# Antibody Fv edits against CipC-like antibiotic response protein

The target is the CipC-like antibiotic response protein from leotiomyceta.

Target sequence: MGFWDKNEDKYQQVYENDNFEENKSSFGHELIAGGAAFAGFKAFEDHQRKEGKPVSHQFAKELLAGFAGAEVDKLAETKGEDWFDREKAQHEAKKQAEHMYDEHYVNGQGANQYDPNQYGRPEHFDRRGW

Starting Fv, numbered sequentially along each chain: VH: EVKLLESGGGLVKPGGSLKLSCTASGITLSNSMMSWVRQIPEKRLEWVASITGKGFASYPDSVAGRFTISRDNVRNILYLQMSSLRSEDTALYYCARGLSLRYWGQGTLVTVSS VL: DIVMTQAAFSNPVTLGTSASISCRSTKSLDPLFLSGLFYWYLQKPGQSPQLLIYQTYNRASGVPNRFSSSGSGTDFTLRISRVEAEDVGVYYCAQLDLLVYTFGGGTKLEIK

Backbone model:
Amino acid sequence: MGFWDKNEDKYQQVYENDNFEENKSSFGHELIAGGAAFAGFKAFEDHQRKEGKPVSHQFAKELLAGFAGAEVDKLAETKGEDWFDREKAQHEAKKQAEHMYDEHYVNGQGANQYDPNQYGRPEHFDRRGW
Amino acid sequence: EVKLLESGGGLVKPGGSLKLSCTASGITLSNSMMSWVRQIPEKRLEWVASITGKGFASYPDSVAGRFTISRDNVRNILYLQMSSLRSEDTALYYCARGLSLRYWGQGTLVTVSS
Amino acid sequence: DIVMTQAAFSNPVTLGTSASISCRSTKSLDPLFLSGLFYWYLQKPGQSPQLLIYQTYNRASGVPNRFSSSGSGTDFTLRISRVEAEDVGVYYCAQLDLLVYTFGGGTKLEIK
């Protein structure tokens, strides 16, 4: 199971599980981080595809990490700052989002840079109707 | 009790530069989303900069290329470096913490005038 | 560009009665992750703004339950039941869209 599939599963557990709060073991920083990386990647794609310009992988990953971290912050505001280790979740969300980026664009597409005019966004978003 | 304190405001001529600081007690600024928001007295609030926990910065077009938000995680200080200042940058500058701008300082006044 | 529009003054209210403050967006605010997030702030005389409502419906810690927020899309309302003298000030709506904040012009609450 690749990074996209693993983090989509974490997204489902965090964002789409009506019984989430009944399972005390499910609130670790890694589960939060995987869900936030998946959601943050969607925000990154919306932002960059509105801009329409090619950018380096380095710049794309820095921006992606920013969105993933902001999504962790949003979850912390909803759940309370004591529900999970915010700093660890932000760090892990950055790493997971970068792995997802490499899986889709660098390894999967052979891309030399992020170019929304050459490469389609990850299919996972289309399959969810996003 | 959480308190944010801005400093570094003052009178500066057009084209000049100024560096604002924000310190905190009762809360850590590192790894938190932080923002600068300005207000001309009794007028609307205007967002001018944000920095994410991992250092990505964003700005409106009105200040892009002239203002730089940064932080020093060791000293727990947020900064706003302002350059090429204009009269329309005259305002009370607040720092604010969080995605929802939950904590605000008292503001530091920047006056840009000949 | 998104514009958040508020009337500059509320209809004056008698202490102990209800007040409503409206905010309109030029673009529908459809919450999805870091898009379409909506907020209310209060700035009391001589003070910094304070958060009242985050993510459209949630009261911030310490905000009395007589404050509530409703609406979706382009039209949002802050309702204050049993208005008190301490509620006097300017109420700002705001939205966050992909790390960009936009504030409304503010509505001053007036007491009869």

All structures and binding effects here come from computation, and none has been measured.

## Light D97K

Carrying light D97K, the predicted complex appears more stable than that of the starting design, the initial reference. Neither Asp nor Lys at this CDR-L3 position makes a steady contact with the target, and the shifts occur elsewhere. Heavy Phe56 gains packing on target Phe59. Heavy Leu99 settles against target Asp73 and Glu77 but loses its backbone hydrogen bond to the latter, while light Phe33 lets go of target Tyr15 and Glu71.

The charge reversal may act indirectly, through loop shape or overall electrostatics, but the contacts do not explain the gain. This mutant becomes the reference.

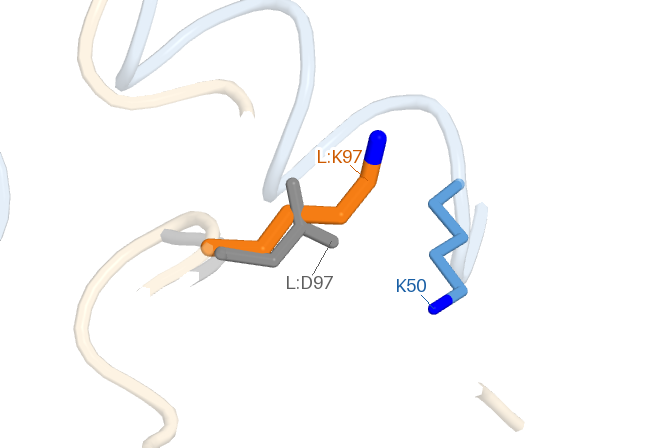
Light D97K near target Lys50, with the old side chain gray, the new one orange and target residues blue. Each close-up shows one of several predicted models, with close polar atoms joined by dashes; only those that persist from model to model count as bonds in the text.

## Heavy G98D

Heavy G98D appears beneficial to predicted binding. Gly98, in CDR-H3, has no steady target contact. The new Asp forms a salt bridge with target Arg86 and packs on target Glu77, which heavy Leu99 no longer packs against.

The carboxylate lies close to the like charge of Glu77, so the salt bridge presumably outweighs some repulsion. Replacing a glycine may also stiffen the loop. The edit is kept, and the reference now carries light D97K and heavy G98D.

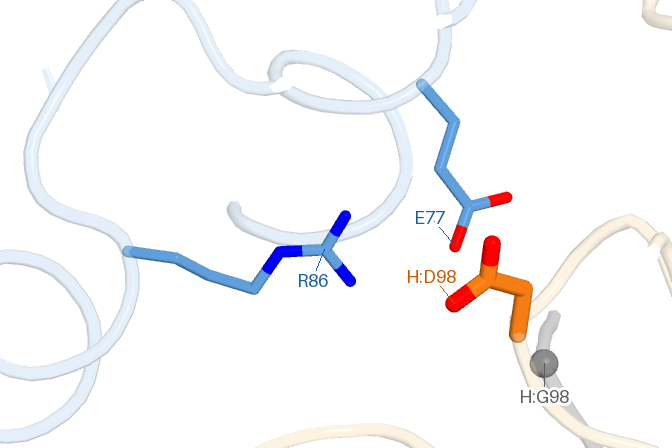
Heavy G98D with target Glu77 and Arg86.

## Heavy F56Y/heavy S100T/light L37H

This mutant's predicted affinity for the target falls sharply, and no reliable binding geometry emerges. In the reference, heavy Phe56 in CDR-H2 rests on target Phe59, Glu62 and Leu63. Heavy Ser100 in CDR-H3 hydrogen-bonds to target Glu77 through both backbone and side chain, and light Leu37 in CDR-L1 packs on target Lys74.

Tyr brings a hydroxyl to a largely nonpolar patch, Thr adds a branch beside the hydrogen bonds, and His replaces an aliphatic surface with a polar ring. Any of these could be responsible. None is kept.

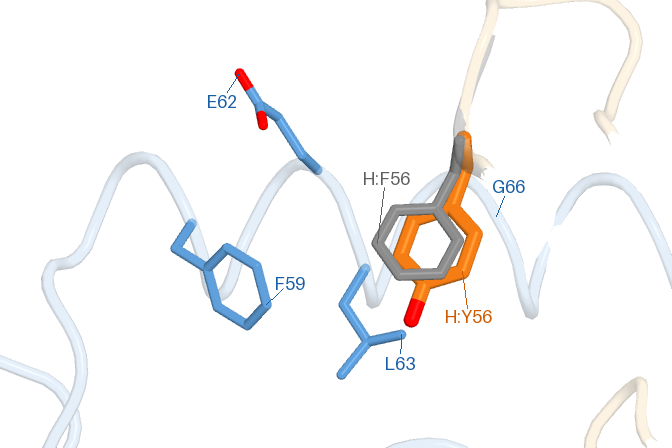
Heavy F56Y overlaid on the reference pose, with target Phe59, Glu62, Leu63 and Gly66.

## Heavy S32A/D98N/S100R

Entry note: this mutant is predicted to bind far less tightly than the reference, and its placement on the target is uncertain. Heavy Ser32 in CDR-H1 only grazes target Arg86, so Ala has little direct contact to disturb. Asn at heavy 98 lacks the charge needed for the salt bridge to Arg86, and Arg at heavy 100 replaces the small hydroxyl that bonds to target Glu77.

The two CDR-H3 edits are the likelier causes, though this mutant cannot separate them. The reference stands.

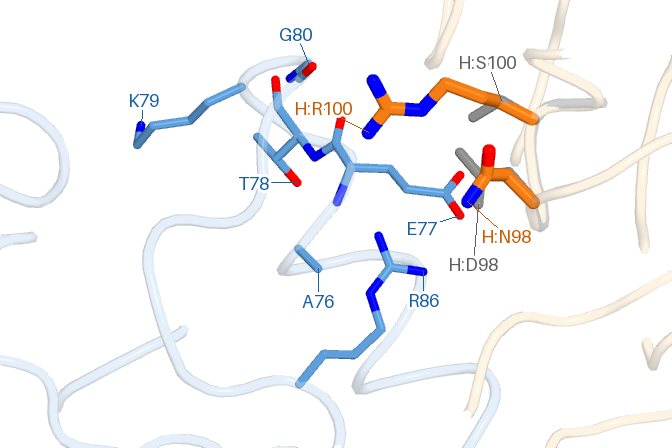
Heavy S100R and D98N overlaid on the reference pose, with target Ala76 through Gly80 and Arg86.

## Light F33R/S35K/Y54H

The model suggests that light F33R/S35K/Y54H leaves affinity far lower than before, with no dependable pose. In the reference, light Phe33 in CDR-L1 packs among target Tyr11, Ala39, Lys42, Ala43 and Trp130, while light Ser35 just brushes target Asp46. Light Tyr54, a framework residue, packs on target Thr78 and hydrogen-bonds to its backbone.

Arg would put a charge into a mostly hydrophobic site beside target Lys42, and the shorter His may not reach the Thr78 backbone. Lys could in principle pair with Asp46, but no benefit is visible in this combination. All three edits are dropped.

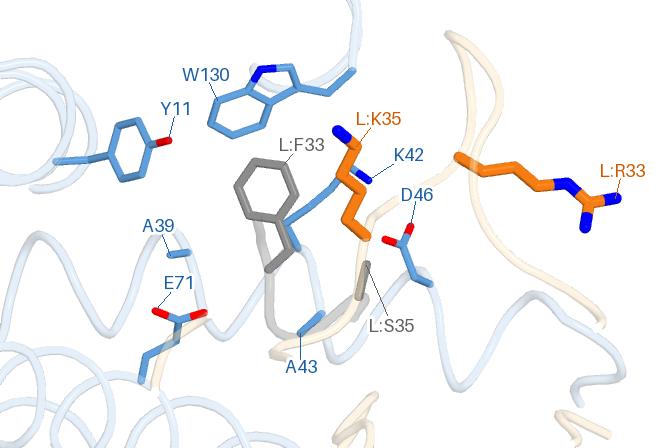
Light F33R and S35K overlaid on the reference pose, with target Tyr11, Ala39, Lys42, Ala43, Asp46, Glu71 and Trp130.

## Light L99Q

In the light L99Q mutant, the binder's predicted hold on the target is much weaker, and the complex cannot be modelled with confidence. Light Leu99, in CDR-L3, packs against the ring of Phe67 on a target helix. Gln is similar in size but ends in a polar amide, which is costly to bury without hydrogen-bond partners.

Since this is the only edit, the result suggests that the position needs a nonpolar side chain. Leu stays.

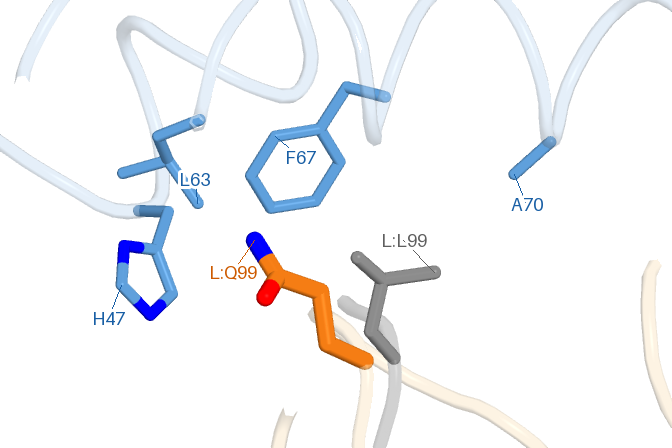
Light L99Q overlaid on the reference pose, with target His47, Leu63, Phe67 and Ala70.

## Light L32F

With light L32F, the modelled complex appears about as stable as the reference. Light Leu32, in CDR-L1, makes only glancing contact with target Tyr11 and Lys74, whereas Phe packs on Trp130 in a target loop. Light Leu34 also gains packing on Lys74. In exchange, light Pro31 loses its backbone hydrogen bond to Lys74, and light Phe33 comes away from target Ala43.

The loop seems to accommodate the ring by trading contacts, for no net gain. The edit is not carried forward.

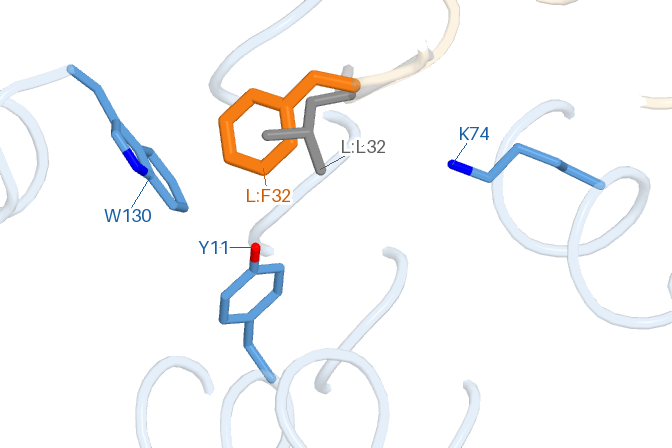
Light L32F with target Tyr11, Lys74 and Trp130.

## Heavy L99N

Heavy L99N appears strongly detrimental to predicted binding and yields no trustworthy pose. In the reference, heavy Leu99 in CDR-H3 packs on target Asp73 and Lys74, and its backbone hydrogen-bonds to target Glu77.

Although those neighbours are charged, their carbon stems offer a surface for a nonpolar side chain. The shorter, polar Asn probably covers that surface poorly and may unsettle the backbone bond as well. Leu is retained.

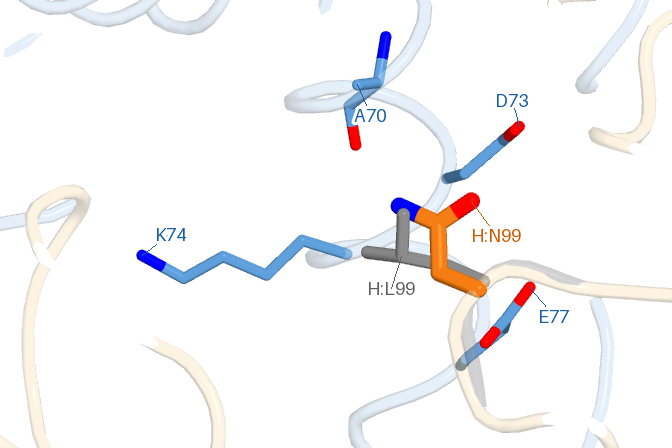
Heavy L99N overlaid on the reference pose, with target Ala70, Asp73, Lys74 and Glu77.

## Heavy S32Y/light Y54G/light L99P

Computed affinity drops steeply for this mutant, whose binding mode is left unresolved. Tyr adds considerable bulk where heavy Ser32 scarcely reaches target Arg86. Gly removes the whole side chain that light Tyr54 uses to engage target Thr78. Pro constrains the CDR-L3 backbone and lacks the reach of light Leu99 toward target Phe67.

The result agrees with the sensitivity already seen at light 99, but the loss cannot be assigned to one edit. The reference is unchanged.

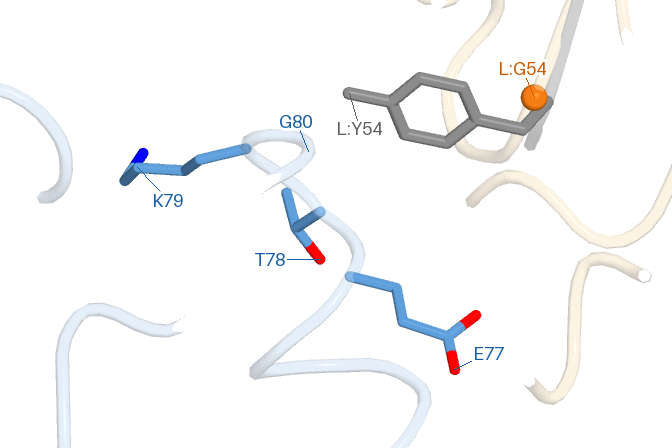
Light Y54G overlaid on the reference pose, with target Glu77, Thr78, Lys79 and Gly80.

## Heavy S100R

Entry note: with heavy S100R alone, the binder is expected to bind much less tightly than the reference, and no pose is well supported. Heavy Ser100 holds target Glu77 by short-range hydrogen bonds from its backbone and hydroxyl.

Arg is complementary in charge to target Glu77 and nearby Glu81, but its long side chain probably cannot preserve that close fit. This edit could by itself account for the decline of heavy S32A/D98N/S100R, which leaves the effects of the other two unknown. Ser stays.

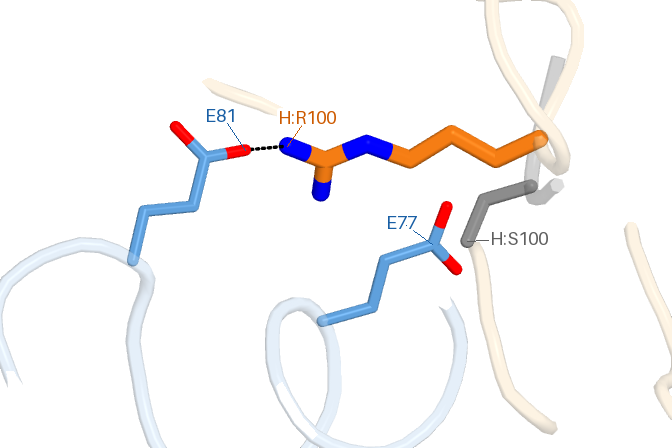
Heavy S100R with target Glu77 and Glu81.

## Heavy R102Y

The model puts affinity far lower after heavy R102Y and finds no convincing arrangement of the complex. Heavy Arg102, in CDR-H3, has only marginal contact with target Glu77 and Gly80, so direct contacts do not explain a loss this large.

Its positive charge may suit this acidic stretch of the target, or it may support the shape of the loop. The edit is discarded.

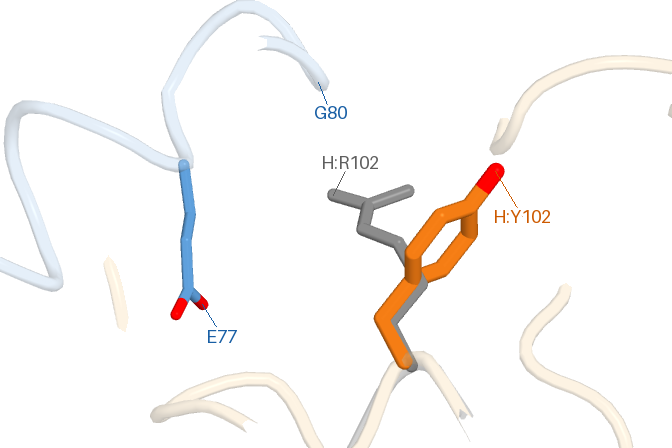
Heavy R102Y overlaid on the reference pose, with target Glu77 and Gly80.

## Heavy S100D

In the heavy S100D mutant, the computed hold on the target is far weaker. Asp keeps the backbone hydrogen bond to target Glu77 and packs against that residue, but it loses the side-chain hydrogen bond and sets one carboxylate beside another. Light Phe33 also loses its packing on target Tyr11.

Repulsion is a likely contributor, especially with heavy Asp98 already close by. Since Arg also fares badly here, the position seems to call for a small, neutral hydrogen-bond donor. The reference keeps Ser.

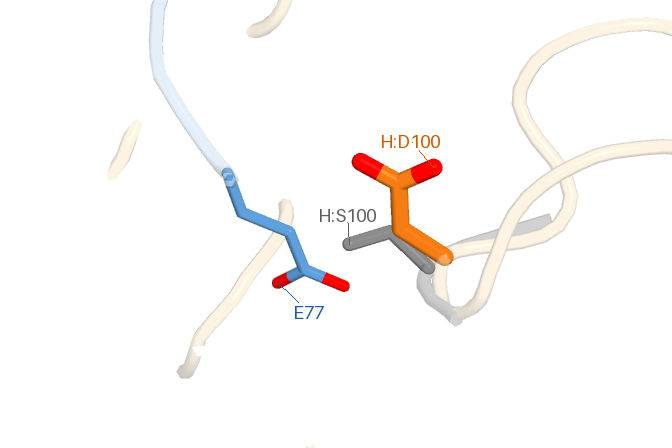
Heavy S100D with target Glu77.

## Heavy M33K

Carrying heavy M33K, the predicted complex appears much less stable than the reference and has no well-defined pose. Heavy Met33, in CDR-H1, lies at the edge of contact with target Ala70 and Asp73.

Lys might be expected to pair with Asp73, yet a nearby opposite charge is evidently not enough in this model. One possibility is that its amine is partly buried without reaching a good bonding geometry. The edit is not kept.

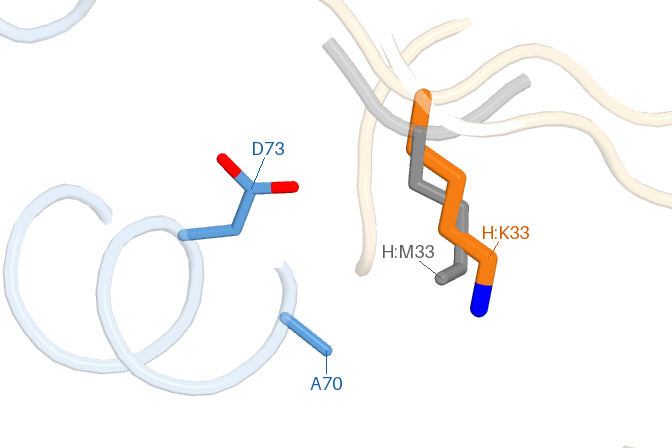
Heavy M33K with target Ala70 and Asp73.

## Heavy L99I/light L34Q/light Y54Q

This set of edits appears highly detrimental to predicted binding, and the pose becomes unreliable. Ile keeps heavy 99 nonpolar but moves the branch next to the backbone, which could disturb packing on target Asp73 and Lys74. In CDR-L1, Gln makes light 34 polar where Leu packs on target Phe67 and Glu71. At light 54, Gln gives up the ring that rests on target Thr78.

Every mutant that replaces light Tyr54 fares badly, but each carries other edits, so its importance remains an inference. The reference stands.

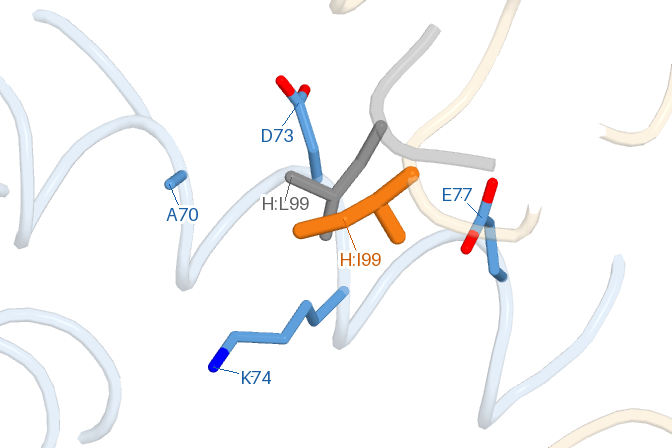
Heavy L99I with target Ala70, Asp73, Lys74 and Glu77.

## Heavy M33R/T52N/K54L

Predicted affinity for the target increases with heavy M33R/T52N/K54L. Where heavy Met33 made only slight contact, Arg packs on target Asp73 and forms a salt bridge with it. In CDR-H2, heavy Thr52 packed on target Gly66, while Asn only skims Ala65 and Gly66. Leu at heavy 54 keeps the packing that Lys made on target Gln90, His91 and Lys94, without a positive charge beside Lys94. Elsewhere, backbone hydrogen bonds from heavy Asn31 to target Gln90 and from light Pro31 to target Lys74 are lost, as is the packing of light Phe33 on target Ala43.

The longer reach and forked guanidinium of Arg may achieve a pairing that Lys at heavy 33 could not, or the accompanying edits may make it possible. No edit is isolated, so the gain belongs to the set. All three are carried forward.

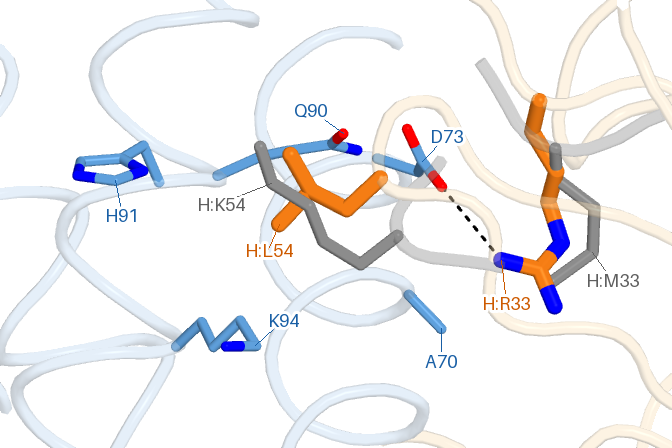
Heavy K54L and M33R with target Ala70, Asp73, Gln90, His91 and Lys94.

## The resulting design

The best design overall combines light D97K with heavy M33R/T52N/K54L/G98D. It is predicted to bind far better than the starting Fv, with a confidently modelled interface.

Final sequence: VH: EVKLLESGGGLVKPGGSLKLSCTASGITLSNSRMSWVRQIPEKRLEWVASINGLGFASYPDSVAGRFTISRDNVRNILYLQMSSLRSEDTALYYCARDLSLRYWGQGTLVTVSS VL: DIVMTQAAFSNPVTLGTSASISCRSTKSLDPLFLSGLFYWYLQKPGQSPQLLIYQTYNRASGVPNRFSSSGSGTDFTLRISRVEAEDVGVYYCAQLKLLVYTFGGGTKLEIK

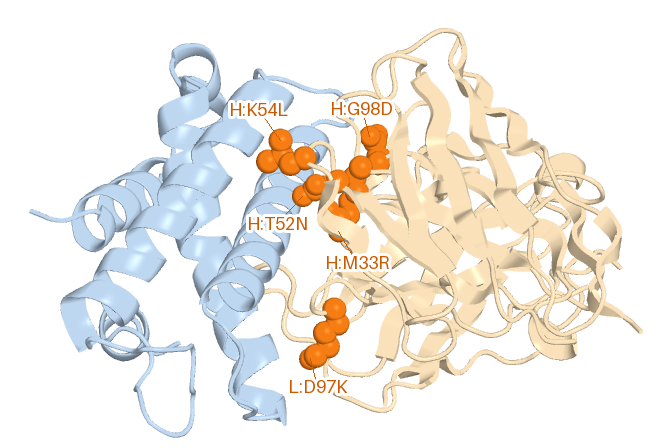
The whole final complex, with the target pale blue, the binder pale orange and side chains that differ from the start shown as orange spheres.

## What this target wants

The predictions favor nonpolar side chains on the target's helical face. Light Leu98 and Leu99 cover target Phe67, light Leu34 meets Ala70, and heavy Phe56 lies on Glu62, Leu63 and Gly66. Light Phe33 sits among target Tyr11, Lys42 and Trp130, while heavy Leu99 and light Leu37 pack on Lys74. Single edits give the clearest support for keeping Leu at heavy 99 and light 99.

Around these, the predictions favor closely fitted polar contacts: heavy Asp98 for target Arg86, the small hydroxyl of heavy Ser100 for Glu77, and light Tyr54 and Gln55 for the region of Thr78. Heavy Arg33, paired with target Asp73, is favored together with heavy Asn52 and Leu54. Light Lys97 and heavy Arg102 are also preferred despite little direct contact, while light 32 accepts Leu or Phe.

The edits to avoid, on these predictions, are polar amides at either Leu99, Asp or Arg at heavy 100, Tyr at heavy 102 and a lone Lys at heavy 33. An opposite charge on the target is not sufficient reason to add one to the binder, since the side chain apparently has to fit as well.